Substitutions in a minibinder against an oomycete profilin

The binder covered a surface of oomycete profilin where strands, loops and a helix meet. The strands presented arginine, histidine and tyrosine side chains, while the loops and helix mixed nonpolar residues with polar and charged ones.

Target sequence: MEGKTLRAANSSSNVLTDDASNNVTATEPVTLASLQESIKVHSEWVKHVVFDGEGKILASNVKPLEGEVAAFLKLFNKREDTMASGIVLLNEQYDVHRFHPPLVYGRRGDPSQEEGEGIAVCKVTQGSRTLCCLITYVYPTLSARAVPQLKEFCETQCKLL

Starting minibinder, 73 residues: SSKEEIAQLRKLEALQEKFEEEALKEKDMSPAEKAKFFLKVIREFRKFIEKNGGPSEEIREDFLYFLKFIFEN

In silico complex, binder last:
Amino acid sequence: MEGKTLRAANSSSNVLTDDASNNVTATEPVTLASLQESIKVHSEWVKHVVFDGEGKILASNVKPLEGEVAAFLKLFNKREDTMASGIVLLNEQYDVHRFHPPLVYGRRGDPSQEEGEGIAVCKVTQGSRTLCCLITYVYPTLSARAVPQLKEFCETQCKLL
Amino acid sequence: SSKEEIAQLRKLEALQEKFEEEALKEKDMSPAEKAKFFLKVIREFRKFIEKNGGPSEEIREDFLYFLKFIFEN
Repeated sequence: MEGKTLRAANSSSNVLTDDASNNVTATEPVTLASLQESIKVHSEWVKHVVFDGEGKILASNVKPLEGEVAAFLKLFNKREDTMASGIVLLNEQYDVHRFHPPLVYGRRGDPSQEEGEGIAVCKVTQGSRTLCCLITYVYPTLSARAVPQLKEFCETQCKLL
Repeated sequence: SSKEEIAQLRKLEALQEKFEEEALKEKDMSPAEKAKFFLKVIREFRKFIEKNGGPSEEIREDFLYFLKFIFEN
């Protein structure tokens, strides 16, 4: 278990060096509380929704409208359907620019109107369990920054929850 | 101004999206073809910087990291 590079800093305020004589700090179990704390590290994430494969919201700073989370679960089924439907969050329509499972991402708004919000969704599976995380971000944060952050968060936090 | 900065950032993001689409169409690139494609992307990014002025060092690093990310995944 301890070969991972992940650290839950909140529970390791007394330092992750306890009993760790090797080059890798022992990781603490991921809990919902520690996952929520790790989200706060990403100040550039304007909105976030963490949900499971049944559409249950586990953590969020917004309240999706009825049917929106169920639609998020379908985003990874077929490229053509996802490109056609886009993503709808809080009744705002986002265009999908890239379908590359486990990632789907895109944007809404017109930069010429000083308007623009990126959206990205990542899906991870551990055994029979599925978790997804959706985030939004605004300029100057681009998909180049936000999407890799999201993928890593999902692999290191959501997958281990 | 922030308006001009946002427009520049959107142009950079559009360039990134273009390269992502091109990489997708070239799904079975050999290592040599990948290297050629990566060099093409670097040259076009450098031209963008020369023409439009550079984004901050941090944004350039994010862009290059993301390019490696899409080629590794």

All structures and binding outcomes here were computed predictions, and none was measured. Each candidate carried binder substitutions made on the running best, initially the starting design.

The first candidate changed L to F at position 9 and F to M at 63. The starting design had no reliable placement, so neither residue had known partners. The variant was predicted to bind less tightly. It too could not be placed, leaving the loss unexplained.

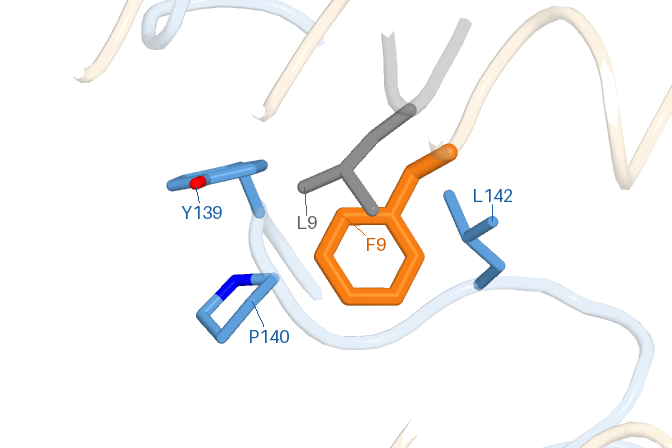
L to F at position 9, with the old side chain gray, the new one orange, and target Y139, P140 and L142 blue. Dashes in these pictures mark polar contacts in a single prediction; the discussion ignores those that don't recur across predictions.

With R to Y at position 10 and E to V at 17, both in helix 1, predicted association was disfavored relative to the start. No dependable contacts showed why.

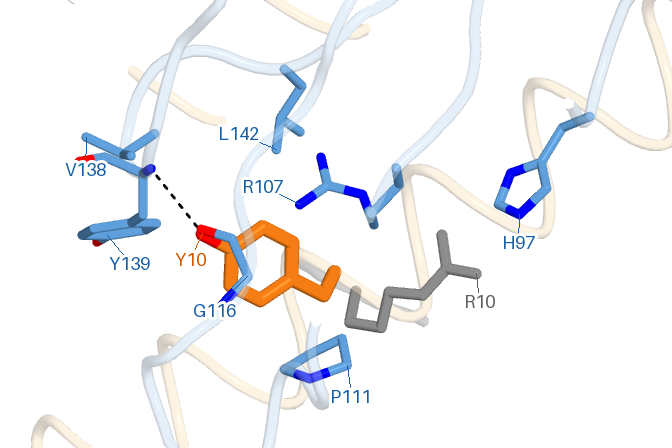
R to Y at position 10, with target R107, P111 and Y139.

After I to E at position 70, in helix 3, modelled recognition was poorer than at the start. The placement again remained too uncertain to interpret.

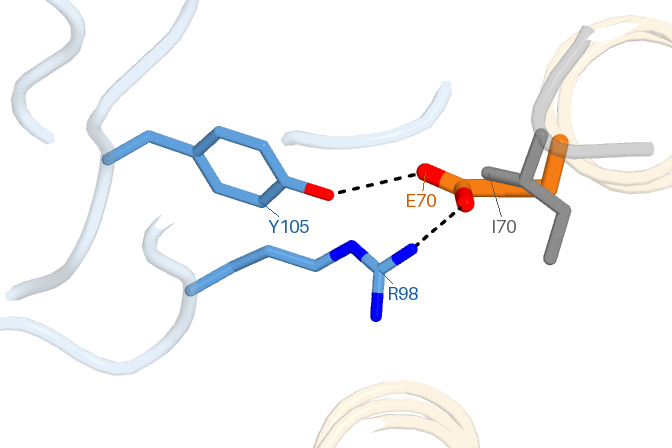
I to E at position 70, with target R98 and Y105.

Next came S to P at position 1 and R to K at 10. This complex was predicted to be tighter, and both substitutions were kept. The binder now had a defined position: K10 hydrogen-bonded to the target's Q113 backbone and lay against its E114 and Y139, while P1 grazed target Y139 and P140. The lysine may have anchored helix 1, though neither substitution was tested alone.

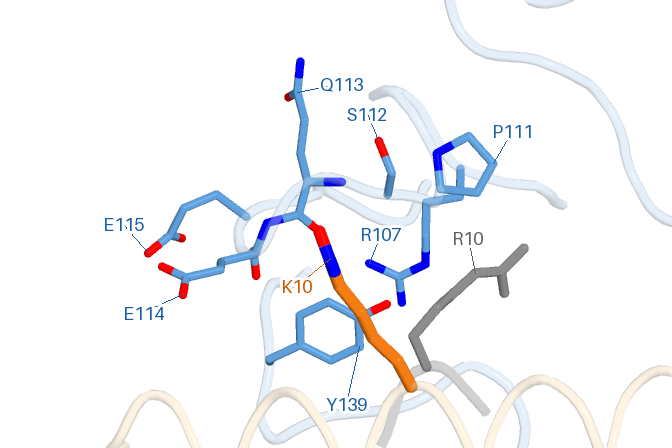
R to K at position 10, with target Q113, E114 and Y139.

Another candidate combined P to L at position 1, L to R at 9 and E to Q at 21. P1 had brushed the target's Y139 loop, L9 had nestled against its Y139, P140 and L142, and E21 had just reached target R98. Predicted association was strongly disfavored, and the defined placement vanished. Pushing a charge into that largely nonpolar patch was a plausible cause.

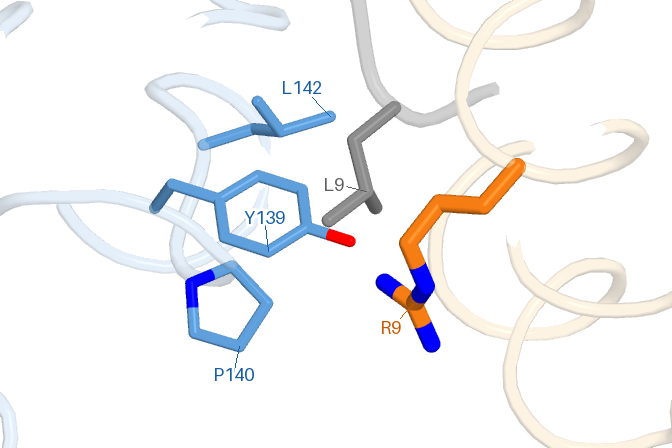
L to R at position 9, with target Y139, P140 and L142.

Then came E to K at position 13, E to M at 17 and E to Q at 61. E13 had paired with target R107, hydrogen-bonded to its Y139 and touched its L142. E17 had hydrogen-bonded to target H97 and, through backbone, R98, while E61 had paired with target R145. Predicted recognition was about equal, so the running best stayed. The binder sat differently, with M17 against target R107, P111, Y139, P140 and L142, K13 grazing target P140, and Q61 free. New packing may have offset the lost salt bridges.

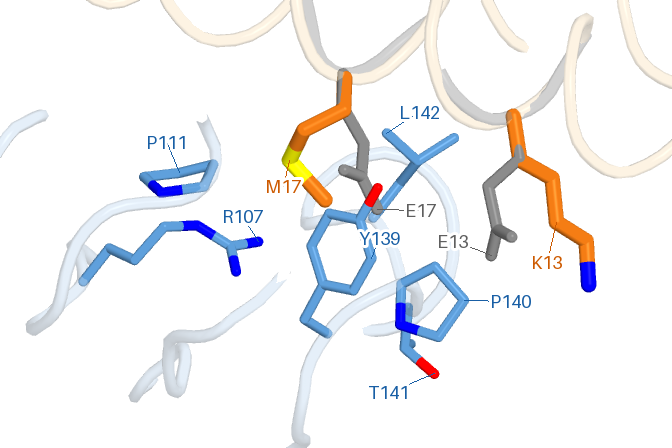
E to M at position 17 and E to K at 13, with target R107, Y139 and P140, the old binder overlaid on the new pose.

The next candidate carried I to V at position 6, E to F at 61 and F to L at 66. I6 had rested on target E114 and Y139, E61 had paired with target R145, and F66 had covered target A144. Binding was predicted to weaken, and no clear placement emerged. Smaller side chains at 6 and 66, or the lost salt bridge, could have been responsible.

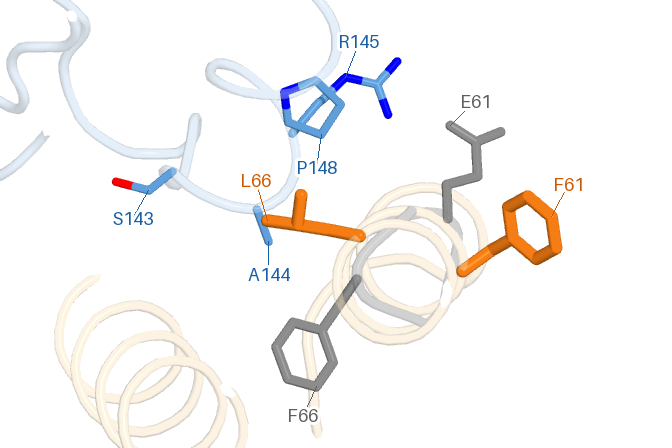
F to L at position 66 and E to F at 61, overlaid on the earlier pose with target A144 and R145.

Q to L at position 16 came with D to N at 62 and E to G at 72. Q16 had skimmed target L142 and A144, D62 had paired with target R145, and E72 had no steady partner. Predicted association was favored, and all three were carried forward. N62 hydrogen-bonded to the backbone of target P140 and L142, while L16 only grazed target A144 and G72 stayed free. An amide can donate hydrogen bonds that a carboxylate cannot, which perhaps outweighed E61 losing its salt bridge and F69 leaving target Y105.

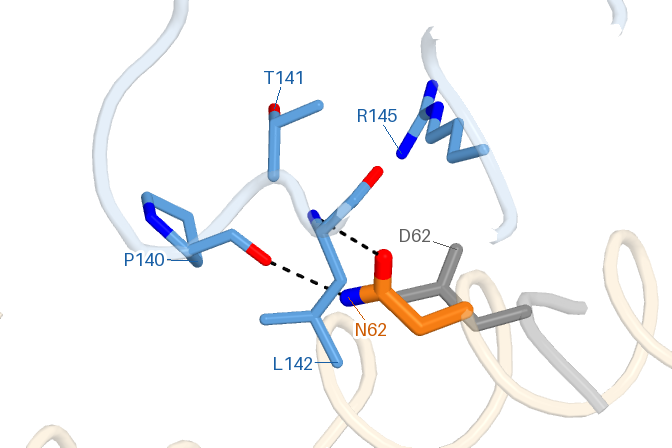
D to N at position 62, with target P140, L142 and R145.

F to E at position 66 replaced only the ring covering target A144. Modelled recognition was far poorer, with no settled placement. A carboxylate probably could not tolerate burial against alanine's methyl group.

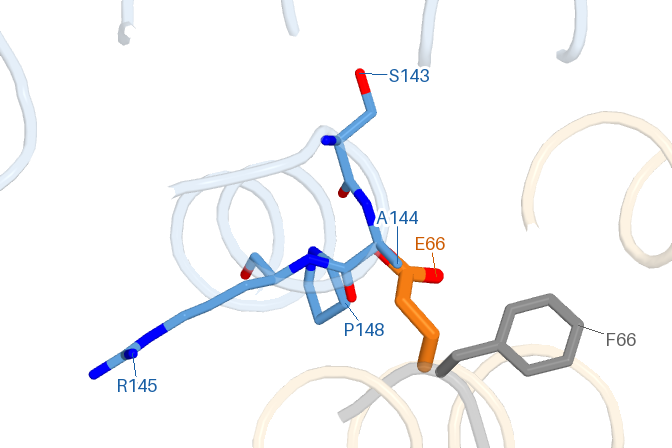
F to E at position 66, overlaid on the earlier pose with target A144.

E to V at position 21 and F to H at 66 altered a light contact with target R98 and the same packing against target A144. The complex was predicted to be much weaker and could not be placed reliably. This fitted a need for a nonpolar residue at 66, although the valine may have contributed.

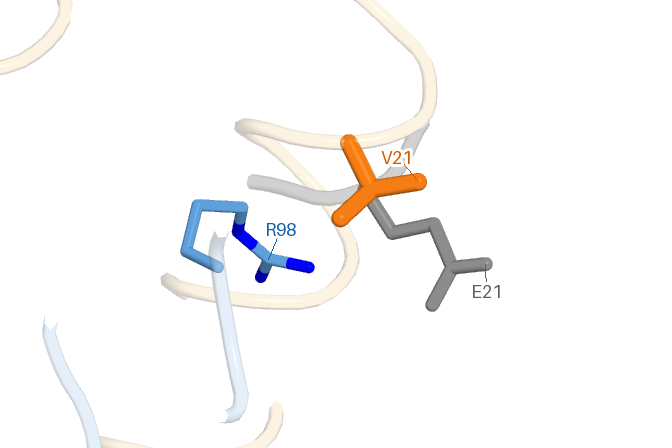
E to V at position 21, overlaid on the earlier pose with target R98.

L to N at position 24 and E to I at 61 replaced a leucine lying against target H100 and a glutamate by now only grazing target R145. Predicted association was strongly favored, making this the running best. N24 hydrogen-bonded to that histidine and I61 leaned on that arginine, whose long hydrocarbon stem can offer nonpolar surface. Either could have driven the gain.

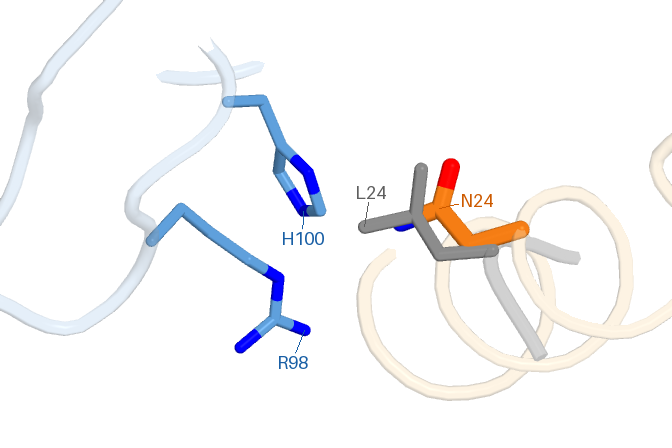
L to N at position 24, with target R98 and H100.

E to F at position 17 and I to S at 61 changed residues that had, respectively, skimmed target R98 and leaned on target R145. Computed recognition was far poorer. Yet F17 lay against target H97 and R98, E21 gained packing with that arginine, and S61 hydrogen-bonded to target R145. These contacts did not readily explain the drop, though losing isoleucine's bulk may have mattered.

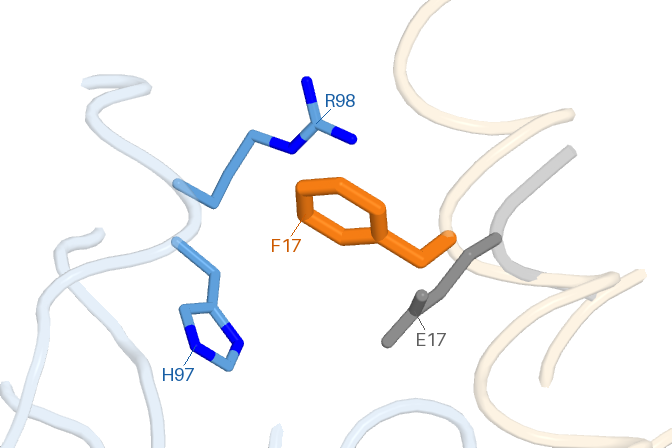
E to F at position 17, with target H97 and R98.

E to H at position 17, beside target R98, accompanied Y to V at 65, whose ring had lain across target R145 and Q149. The variant was predicted to bind less tightly. H17 met target H97, but V65 scarcely reached the target helix. Binder E13 gained contacts with target R107 and S143 but lost its hydrogen bond to target Y139, which I6 and L9 also left, suggesting that helix 1 had slipped.

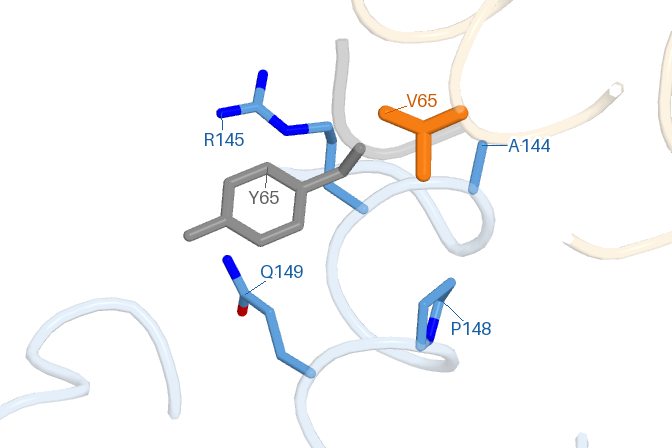
Y to V at position 65, with target R145, P148 and Q149.

Another candidate joined E to S at position 17, I to A at 61 and N to K at 62. The old residues had touched, respectively, target R98, R145 and the backbone of P140 and L142. Predicted association was strongly disfavored, and the placement became uncertain. Lysine probably could not reproduce the amide's hydrogen bonds, and alanine offered less packing.

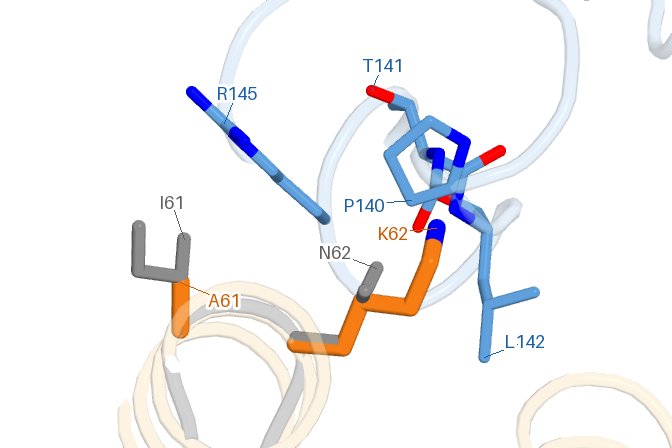
N to K at position 62 and I to A at 61, overlaid on the earlier pose with target P140, L142 and R145.

F to W at position 69 enlarged a ring seated on target L103, V147 and P148. Predicted recognition was about equal, and phenylalanine stayed. W69 traded target L103 for Y105 and A144, apparently an even exchange.

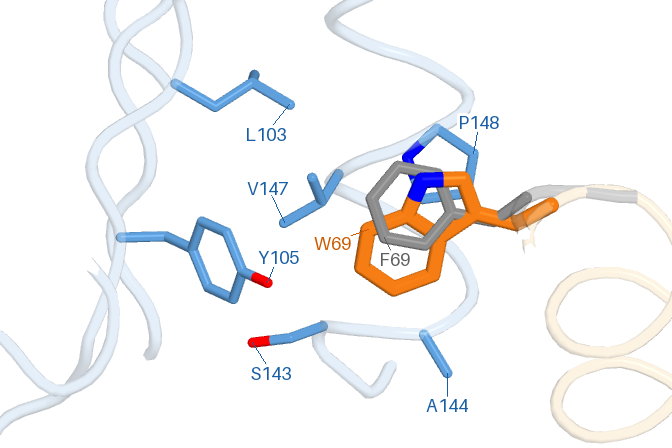
F to W at position 69, with target L103, Y105, V147 and P148.

E to D at position 17 shortened the acid that had skimmed target R98. The complex was predicted to be tighter, and the substitution was kept. D17 made a salt bridge and a backbone hydrogen bond with that arginine. With charge unchanged, the gain probably came from geometry.

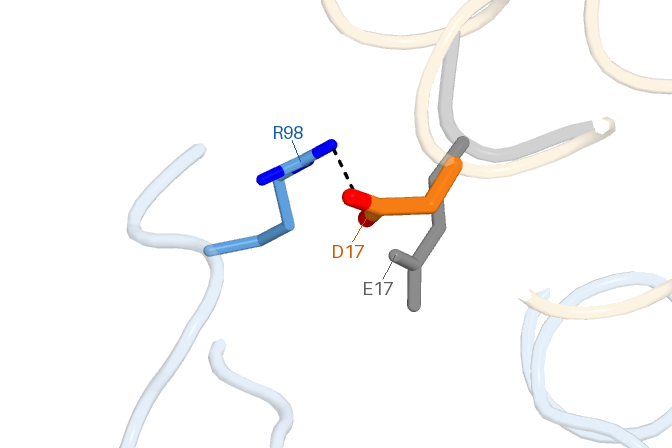
E to D at position 17, with target R98.

P to V at position 1 came with K to I at 3 and F to M at 66. P1 had rested on target P140, K3 had formed a salt bridge with target E114, and F66 had covered target A144. Predicted association was strongly disfavored. Each new residue touched the same partner, but the salt bridge was gone. That loss, or a poorer fit at 1 or 66, may have been the cause.

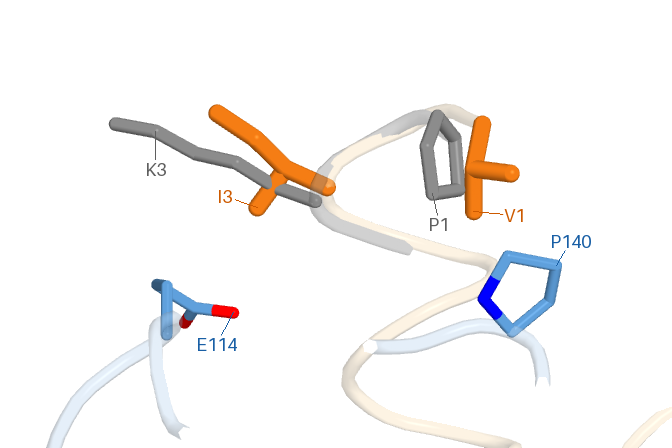
P to V at position 1 and K to I at 3, with target E114 and P140, the old binder overlaid on the new pose.

E to K at position 20 was combined with E to R at 21 and Y to R at 65. Both glutamates had paired with target R98, E20 had also hydrogen-bonded to target Y105, and Y65 had covered target R145 and Q149. Modelled recognition was far poorer, with no dependable placement. The target's arginines probably repelled the new positive charges.

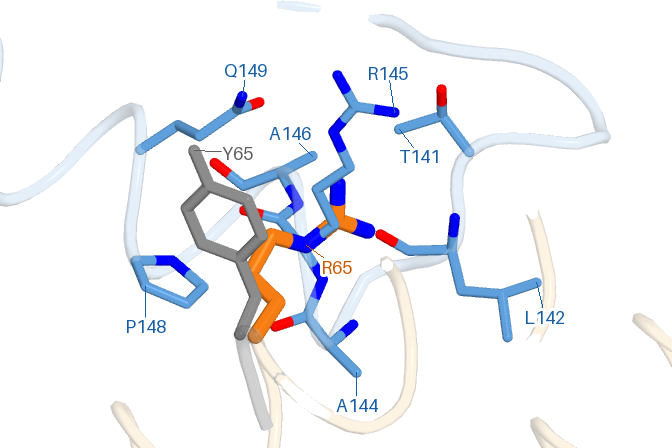
Y to R at position 65, overlaid on the earlier pose with target R145 and Q149.

The overall best carried the new residues P1, K10, L16, D17, N24, I61, N62 and G72. It had a confidently modelled interface and was predicted to bind far better than the start.

Final sequence: PSKEEIAQLKKLEALLDKFEEEANKEKDMSPAEKAKFFLKVIREFRKFIEKNGGPSEEIRINFLYFLKFIFGN

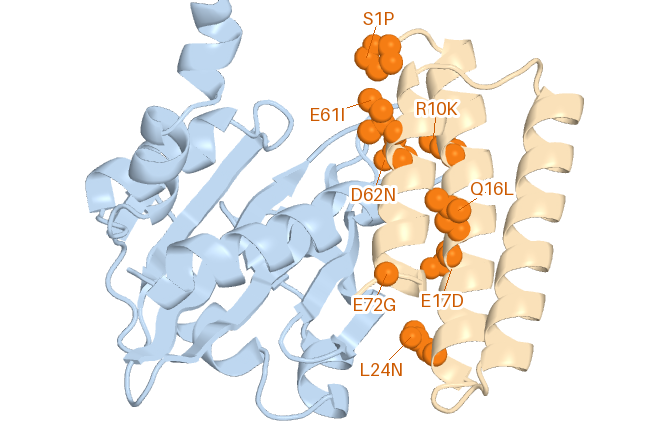
The whole final complex, with the target pale blue, the binder pale orange, and side chains that differ from the start as orange spheres.

The predictions favored a binder whose helix 1 matched the target's charges, with an acid at 13 for target R107, acids at 17, 20 and 21 for target R98, and lysines at 3 and 10 beside target Q113 and E114. Aspartate did better than glutamate at 17. Aliphatic residues at 6, 9 and 12 covered target Y139, P140 and L142, and an amide at 24 met target H100. On helix 3, the favored pattern was an acid at 58 and isoleucine at 61 against target R145, asparagine at 62 for the target's loop backbone, and aromatic rings at 65, 66 and 69 along its helix. The clearest thing to avoid was an acid at 66. Combined substitutions also argued, less directly, against positive charges at 9, 20, 21, 62 or 65, small residues at 61 or 65, and losing the lysine at 3.